The target is uridine kinase from Chlamydiota.

Target sequence: MNENPSFVIGISGISGAGKSTLTKRLAKTLNATALFWDDFDEISQGPEDYVHWFETSHNYDDWIYDDLAATLKVLKRGQTIVCPATKKELIPTPYILFDAPLGYCHHATGQHIDFLICLDTPPDIALARRLLRDYRSQDNLQRVLNELERSKGFKISL

Starting binder sequence: MELRARAENPKTGRVYLMYLDPEDRVFYFYDSDGDLVLEYKLRDPDFDPDFDEALILFLAKNA

A model of the two together, with the target as the first chain:
């Protein structure tokens, strides 16, 4: 059993802004286990109506990612765990990189982040990418999002 | 200067601002008191490899 607790470095920012790429590169260089929020999407819950959620509560704790939170907790205590999302064995390395799009705003997972790096991505780009996840893509929507990408100089991806 | 990232240590309450100056070709990282905590001269025409290295040096000292 690892007697030294792992140090969790969170990386927040929008999907496609370089967040997961940076997480992977830092994990490789630091020889560190990496966790990715999006890997837990299929075993987690979010608001059913994202537009309604955004217009009303706008509470990031409405995302229920309890398996991710538990995985972080176990690793941070120095214990190996089989990731419930990926089924891969995760080792509690001295640093753990966490691709954490909601950062500290999601308290159940954010409480485990010891140090947060937030990539400086405009909030309207981040919102556009989140809305894409919750609606069926159509050619018209993709064209509008491509225009936004060009005007802001960022990528919006599903 | 262009702000590329922010960092936060909730246990100390310290916040860091990570700038790129493309004319000087330097990364300047400042703490919340305005003190320079890292100055990293770019070596690569592509900023990403130097940003990764600057981050690793910064984390070793400040995380």
């Amino acid at each position: 059993m690892n007697e030294n607790p792992s140090f969790v470095i969170g990386i927040s920012g929008i999907s496609g802004a370089g967040k997961s790429t940076l997480t992977k590169r830092l994990a490789k260089t630091l020889n560190a286990t990496a966790l990715f929020w999006d890997d837990f999407d299929e075993i987690s819950q979010g608001p059913e109506d994202y537009v309604h959620w955004f217009e009303t509560s706008h509470n990031y704790d409405d995302w229920i990612y309890d398996d991710l939170a538990a995985t972080l907790k176990v690793l941070k205590r120095g214990q190996t765990i089989v990731c419930p999302a990926t089924k891969k064995e995760l080792i509690p390395t001295p640093y753990i990189l966490f691709d954490a799009p909601l950062g500290y705003c999601h308290h159940a997972t954010g409480q485990h982040i010891d140090f947060l790096i937030c990539l400086d991505t405009p909030p309207d780009i981040a919102l556009a990418r989140r809305l894409l996840r919750d609606y069926r893509s159509q050619d018209n929507l993709q064209r509008v999002l491509n225009e936004l990408e060009r005007s802001k100089g960022f990528k919006i991806s599903l | 200067m262009e702000l590329r990232a922010r960092a936060e240590n909730p246990k100390t309450g310290r916040v860091y601002l990570m700038y790129l100056d493309p004319e000087d070709r330097v990364f300047y990282f400042y703490d919340s008191d305005g003190d320079l905590v890292l100055e990293y001269k770019l070596r690569d025409p592509d900023f990403d490899p130097d940003f990764d290295e600057a981050l690793i040096l910064f984390l070793a000292k400040n995380a």

Nothing here rests on a binding measurement; every structure and every effect is a prediction.

Is the binder weaker or stronger with L to N at position 3? Far weaker, by prediction. L3, on the binder's first strand, rests against target D120, and with asparagine the model finds no convincing placement for the binder. Perhaps a short polar side chain cannot cover the same surface, though one lost contact hardly explains so large a drop. The starting design remains the incumbent.

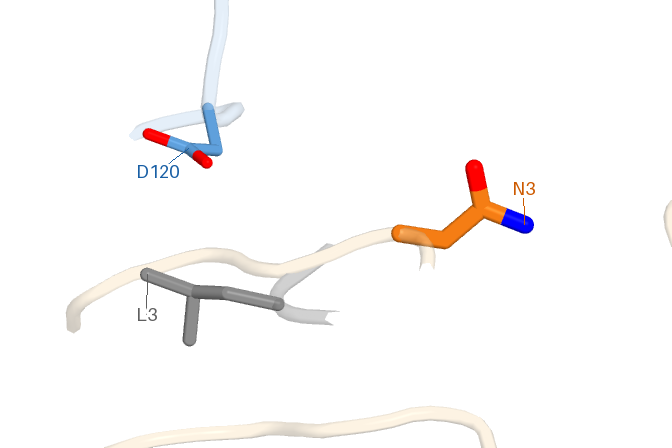
L to N at position 3 beside target D120, laid onto the earlier pose, with the old side chain gray, the new one orange and target residues blue. Dashes in these pictures mark polar contacts in a single prediction; some don't hold up in repeat predictions, and the text doesn't count them.

Which direction does binding move with R to K at position 6 and I to L at position 56? Downward, in the prediction. On the strand, K6 keeps the backbone hydrogen bond to target C118 but loses arginine's salt bridge to target D120, and binder L3 comes away from D120 too. On the binder's helix, L56 meets target L26 and T29 just as isoleucine does. The missing bridge is the likelier cause, although neither mutation is tested alone. Both are dropped.

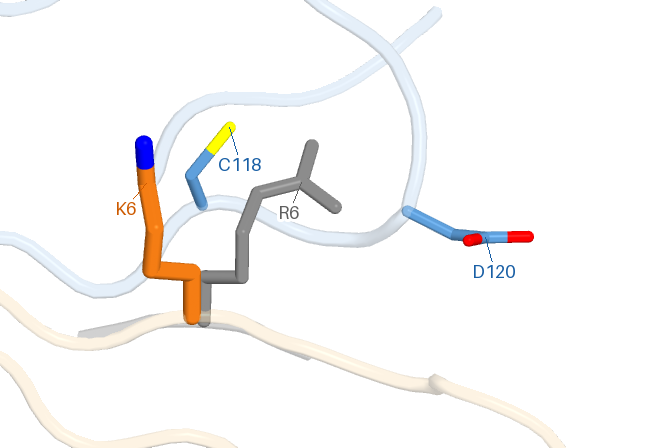
R to K at position 6, with target C118 and D120.

For the mutant with E to I at position 8 and L to I at position 59, which way does binding change, if at all? Upward: predicted binding improves. Strand residue I8 keeps glutamate's contact with target Y104 and its backbone hydrogen bond to target L116, and now also packs against L116. On the helix, I59 holds on to target I9 and F115 and adds I117, which binder L55 now reaches as well. Both mutations plausibly bury more nonpolar surface, and the credit cannot be divided. This mutant becomes the incumbent.

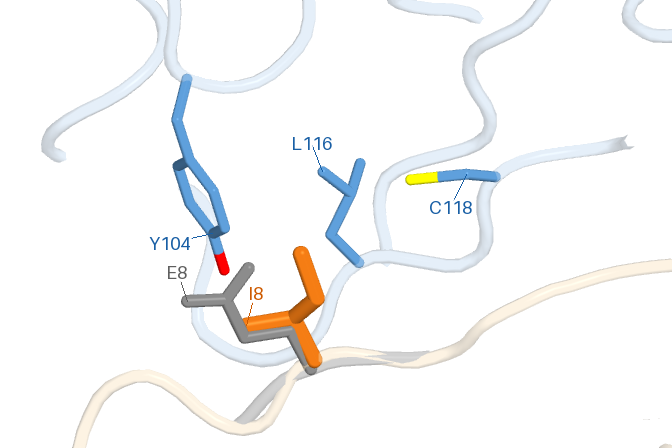
E to I at position 8, with target Y104, L116 and C118.

If L to V at position 3 and A to E at position 7 go into the binder, is the complex more or less stable? Much less stable, as modelled. In the incumbent, these strand residues touch target D120 and F115 respectively; the mutant has no reliable bound arrangement. Valine shortens the reach toward D120, while glutamate brings a charge to an aromatic surface. Either could be responsible, and neither is kept.

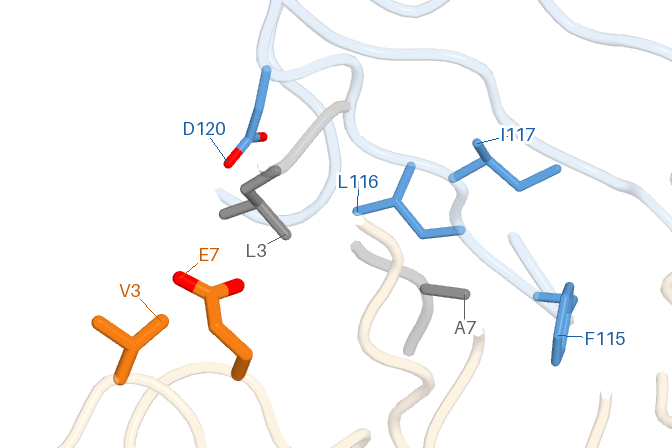
A to E at position 7 and L to V at position 3, laid onto the earlier pose, with target F115, L116, I117 and D120.

What does N to Y at position 9 do to binding? It leaves predicted binding about the same. N9, toward the end of the first strand, lies against target F115. Tyrosine keeps that contact and extends to target F7, but neighboring binder P10 loses touch with target D114. The gain and the loss may cancel, so the incumbent keeps its asparagine.

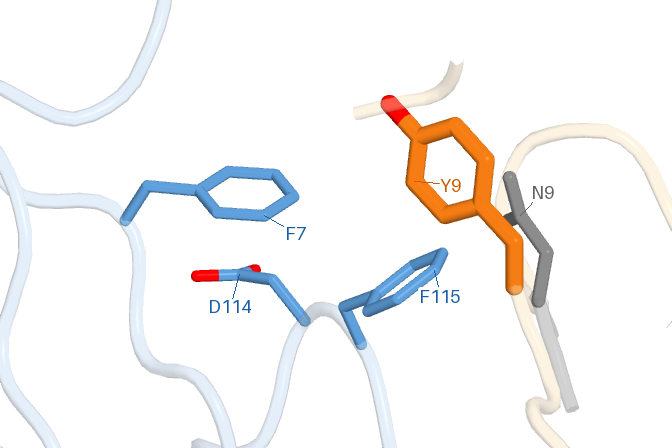
N to Y at position 9, with target F7, D114 and F115.

Weaker or stronger: the binder with A to G at position 5 and L to V at position 55? Weaker, the model says. Strand residue A5 sits against target L119, whereas glycine only grazes that stretch. Helix residue L55 lies against target L22 and I117, but valine merely brushes I117. Binder D52 picks up target L22 and binder I59 picks up L26, apparently without making up for the two smaller side chains. Glycine may also loosen the strand. The incumbent stays.

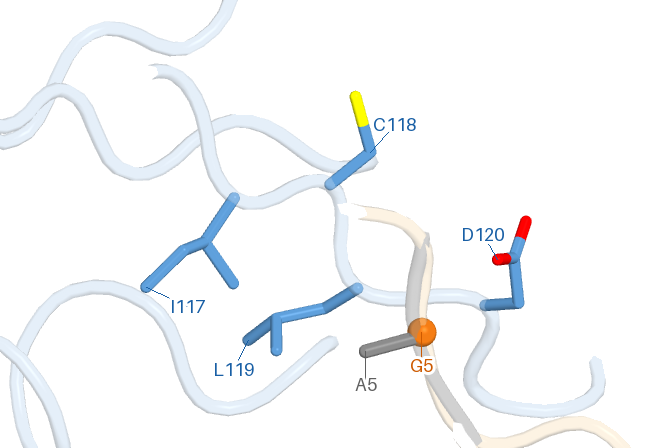
A to G at position 5, with target I117, C118, L119 and D120.

Which way does binding move with F to Y at position 58? Sharply downward, in the calculation. Both rings pack from the helix against target F115. Elsewhere, binder A63 loses its contact with F115 and binder R6 gains one with target C118. These modest shifts do not account for the size of the fall; one possibility is that the added hydroxyl is poorly accommodated in nonpolar surroundings. Phenylalanine is retained.

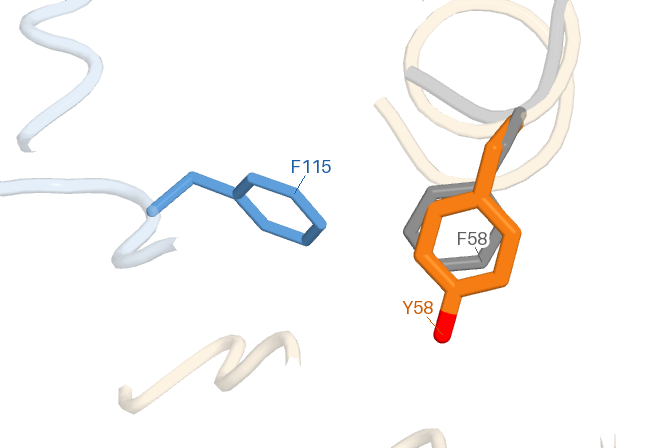
F to Y at position 58, with target F115.

For the mutant with I to K at position 59, what is the direction of any change? Downward: predicted binding deteriorates severely. I59 reaches from the helix into a cluster formed by target I9, F115 and I117, and with lysine no dependable complex emerges. The likely reason is the cost of taking a charge out of water and placing it among nonpolar side chains. Isoleucine stays.

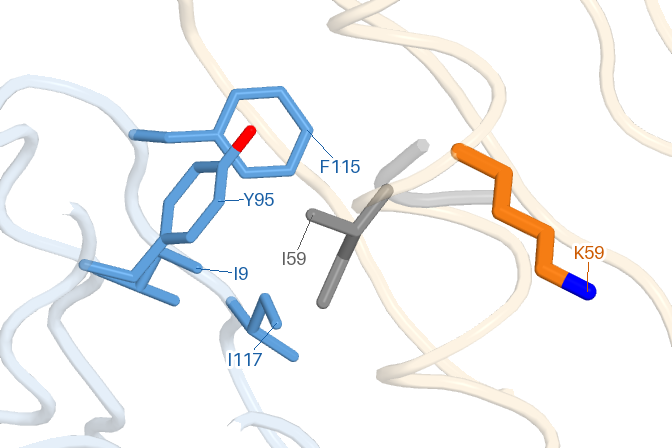
I to K at position 59, with target I9, Y95, F115 and I117.

With A to I at position 7, would the complex be more or less stable? About equally stable, by prediction. In the incumbent, this strand alanine touches target F115. Isoleucine reaches target I117 as well, and binder D52 gains a contact with target L26. There seems to be room for a larger nonpolar group, but the added contacts bring no clear benefit, and the mutation is not adopted.

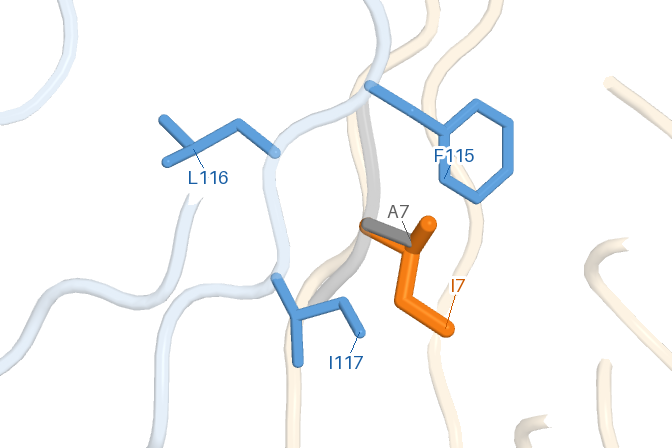
A to I at position 7, with target F115, L116 and I117.

What do Y to F at position 16 and A to N at position 63 do to binding? They are predicted to impair it. Y16, on the binder's second strand, only skims target F115, and phenylalanine makes no lasting contact with the target. A63, the binder's terminal residue, nestles against target F7 and F115, while asparagine keeps only F7. Both mutations thus give up some hold on F115, which may explain the decline without telling us which matters more. Neither is carried forward.

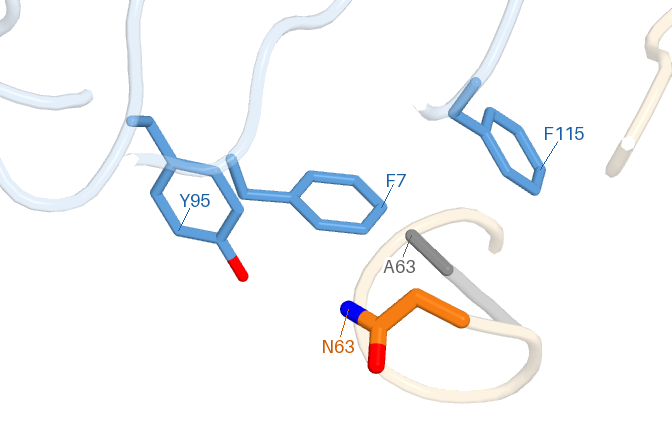
A to N at position 63, with target F7, Y95 and F115.

Is the binder weaker or stronger with L to R at position 3 and A to S at position 63? Stronger, as computed. R3 still lies against target D120 and now forms a salt bridge with it. S63 preserves alanine's contacts with target F7 and F115, perhaps because it is nearly as small. Binder R6 also gains packing with target C118, and binder D52 with target L26. The new charge pair is the most appealing explanation, but the mutations are only seen together. Both enter the new incumbent.

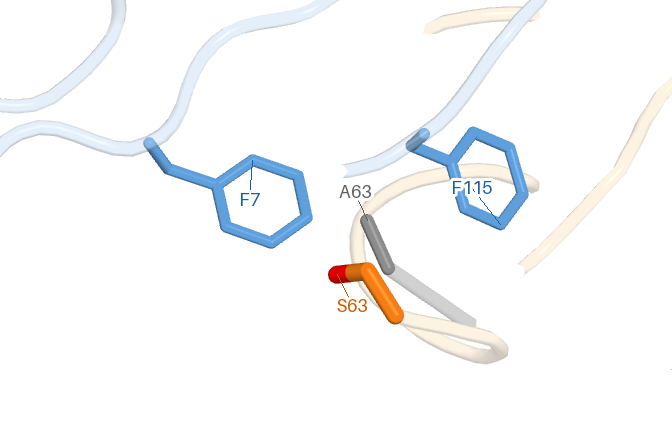
A to S at position 63, with target F7 and F115.

Where does binding go with R to I at position 6 and F to Y at position 58? Steeply downward, in the prediction. In the incumbent, R6 lies along target C118 and forms a salt bridge to D120, while F58 meets target F115; the mutant cannot be placed with any assurance. Isoleucine cannot form that bridge, but Y58 alone already causes a large predicted loss, so we learn little about position 6 itself. The incumbent stands.

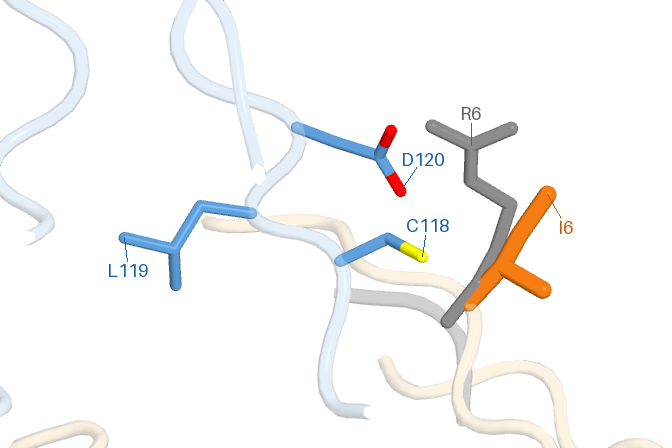
R to I at position 6, laid onto the earlier pose, with target C118, L119 and D120.

For the mutant with F to S at position 51, does binding change, and in which direction? Downward: modelled binding deteriorates greatly. F51, on the binder's helix, spans L22 on a target helix and L119 on a target strand. With serine the binder settles into no trustworthy position. Replacing the large ring with a small polar group probably leaves a gap between those leucines, and F51 is kept.

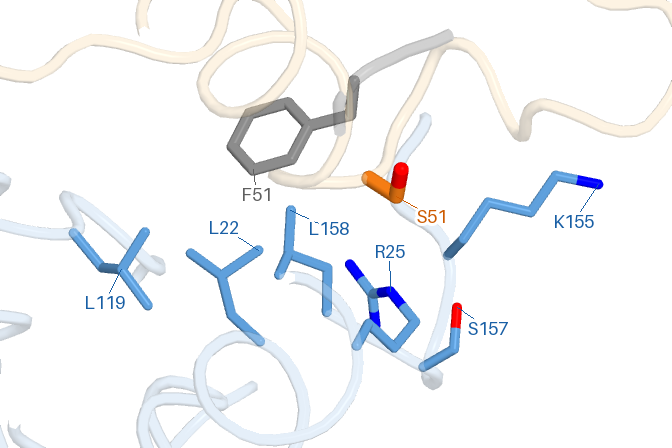
F to S at position 51, laid onto the earlier pose, with target L22, R25, L119, K155, S157 and L158.

If the binder takes R to K at position 4 and D to Y at position 52, is the complex more or less stable? Far less stable, the model suggests. On the strand, K4 keeps the backbone hydrogen bond to target D120 but loses arginine's contact with target F154. On the helix, Y52 lies against target T21, L22 and R25, giving up aspartate's contact with L26 and its salt bridge to R25. Binder D48 loses its own bridge to R25 as well. Stripping R25 of its acidic partners is a plausible cause, though K4 may contribute. Both mutations are discarded.

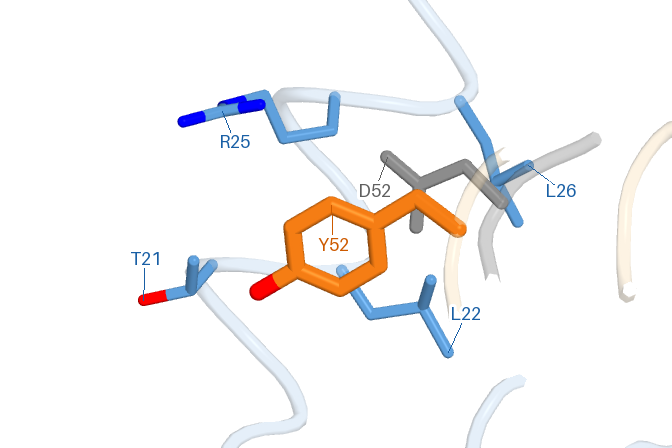
D to Y at position 52, with target T21, L22, R25 and L26.

What do A to N at position 5 and F to D at position 58 do to binding? They are predicted to impair it badly. In the incumbent, strand residue A5 lightly brushes the target from I117 to D120, and helix residue F58 rests on target F115. The mutant yields no credible complex. Aspartate trades a ring for a charge where even tyrosine fares poorly, so it is the natural suspect, but asparagine could also crowd the strand. The incumbent is unchanged.

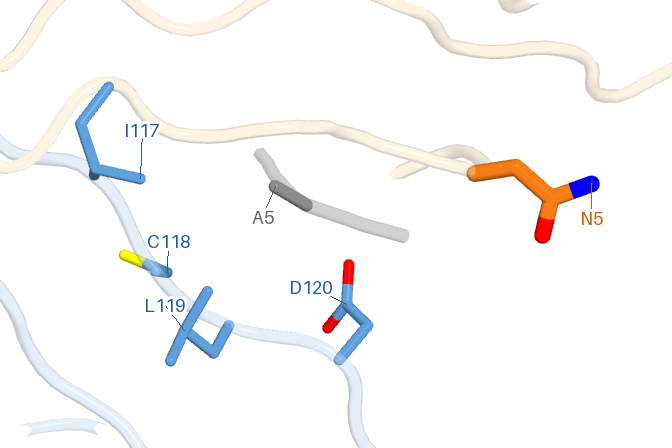
A to N at position 5, laid onto the earlier pose, with target I117, C118, L119 and D120.

Weaker or stronger: the binder with A to L at position 7? Stronger, by prediction. Leucine keeps alanine's contact with target F115 and extends from the strand to target I117. Isoleucine reaches the same residues with no clear gain, so the contacts alone do not explain the difference. Leucine, branching farther from the backbone, may fit better, although the two are tested in different incumbents. L7 is carried forward.

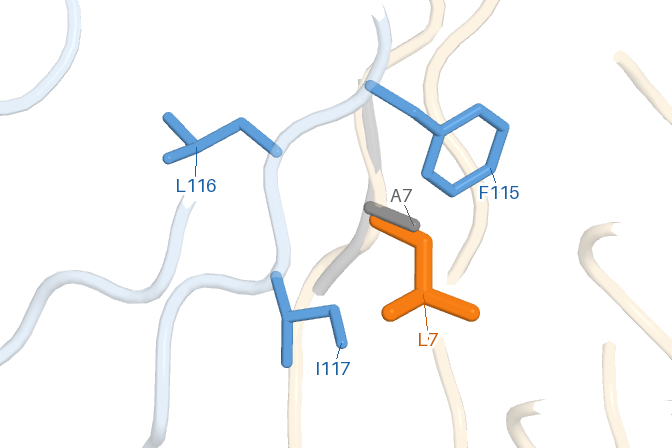
A to L at position 7, with target F115, L116 and I117.

This mutant is the best design overall, with R3, L7, I8, I59 and S63 in place of the starting residues. It is predicted to bind far better than the starting design, and its interface is modelled with confidence.

Final binder sequence: MERRARLINPKTGRVYLMYLDPEDRVFYFYDSDGDLVLEYKLRDPDFDPDFDEALILFIAKNS

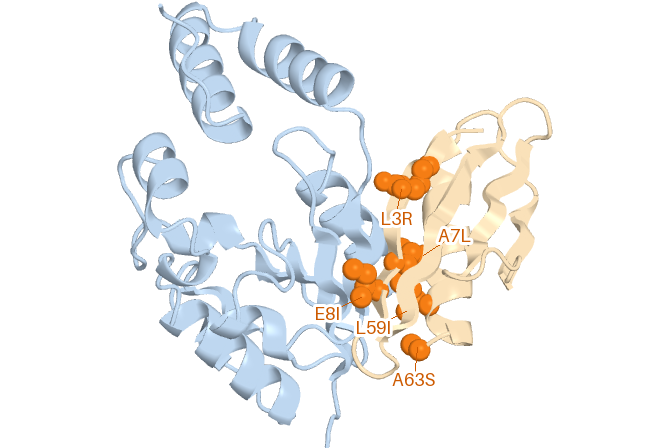
The whole final complex, with the target pale blue, the binder pale orange and the side chains that differ from the start as orange spheres.

So what does this target want from a binder? The predictions favor a strand whose positions 4, 6 and 8 make backbone hydrogen bonds to target D120, C118 and L116, alongside a helix that covers the adjoining nonpolar surface. On the binder, they favor leucine at 7, isoleucine at 59 and phenylalanine at 58 around target F115, and isoleucine at 8 against target Y104 and L116. Binder F51, L55 and I56 supply nonpolar bulk along the target helix bearing L22 and L26, while small residues appear to suit positions 5 and 63, with alanine preferred at 5. Around this core, the favored designs pair charges: binder R3 and R6 with target D120, and binder D48 and D52 with target R25.

The predictions disfavor asparagine at binder position 3, serine at 51, tyrosine at 58 and lysine at 59. With less certainty, since these mutations come in pairs, they also argue against charge at 7 or 58, smaller side chains at 5 or 55, and giving up the salt bridges at 6 or 52.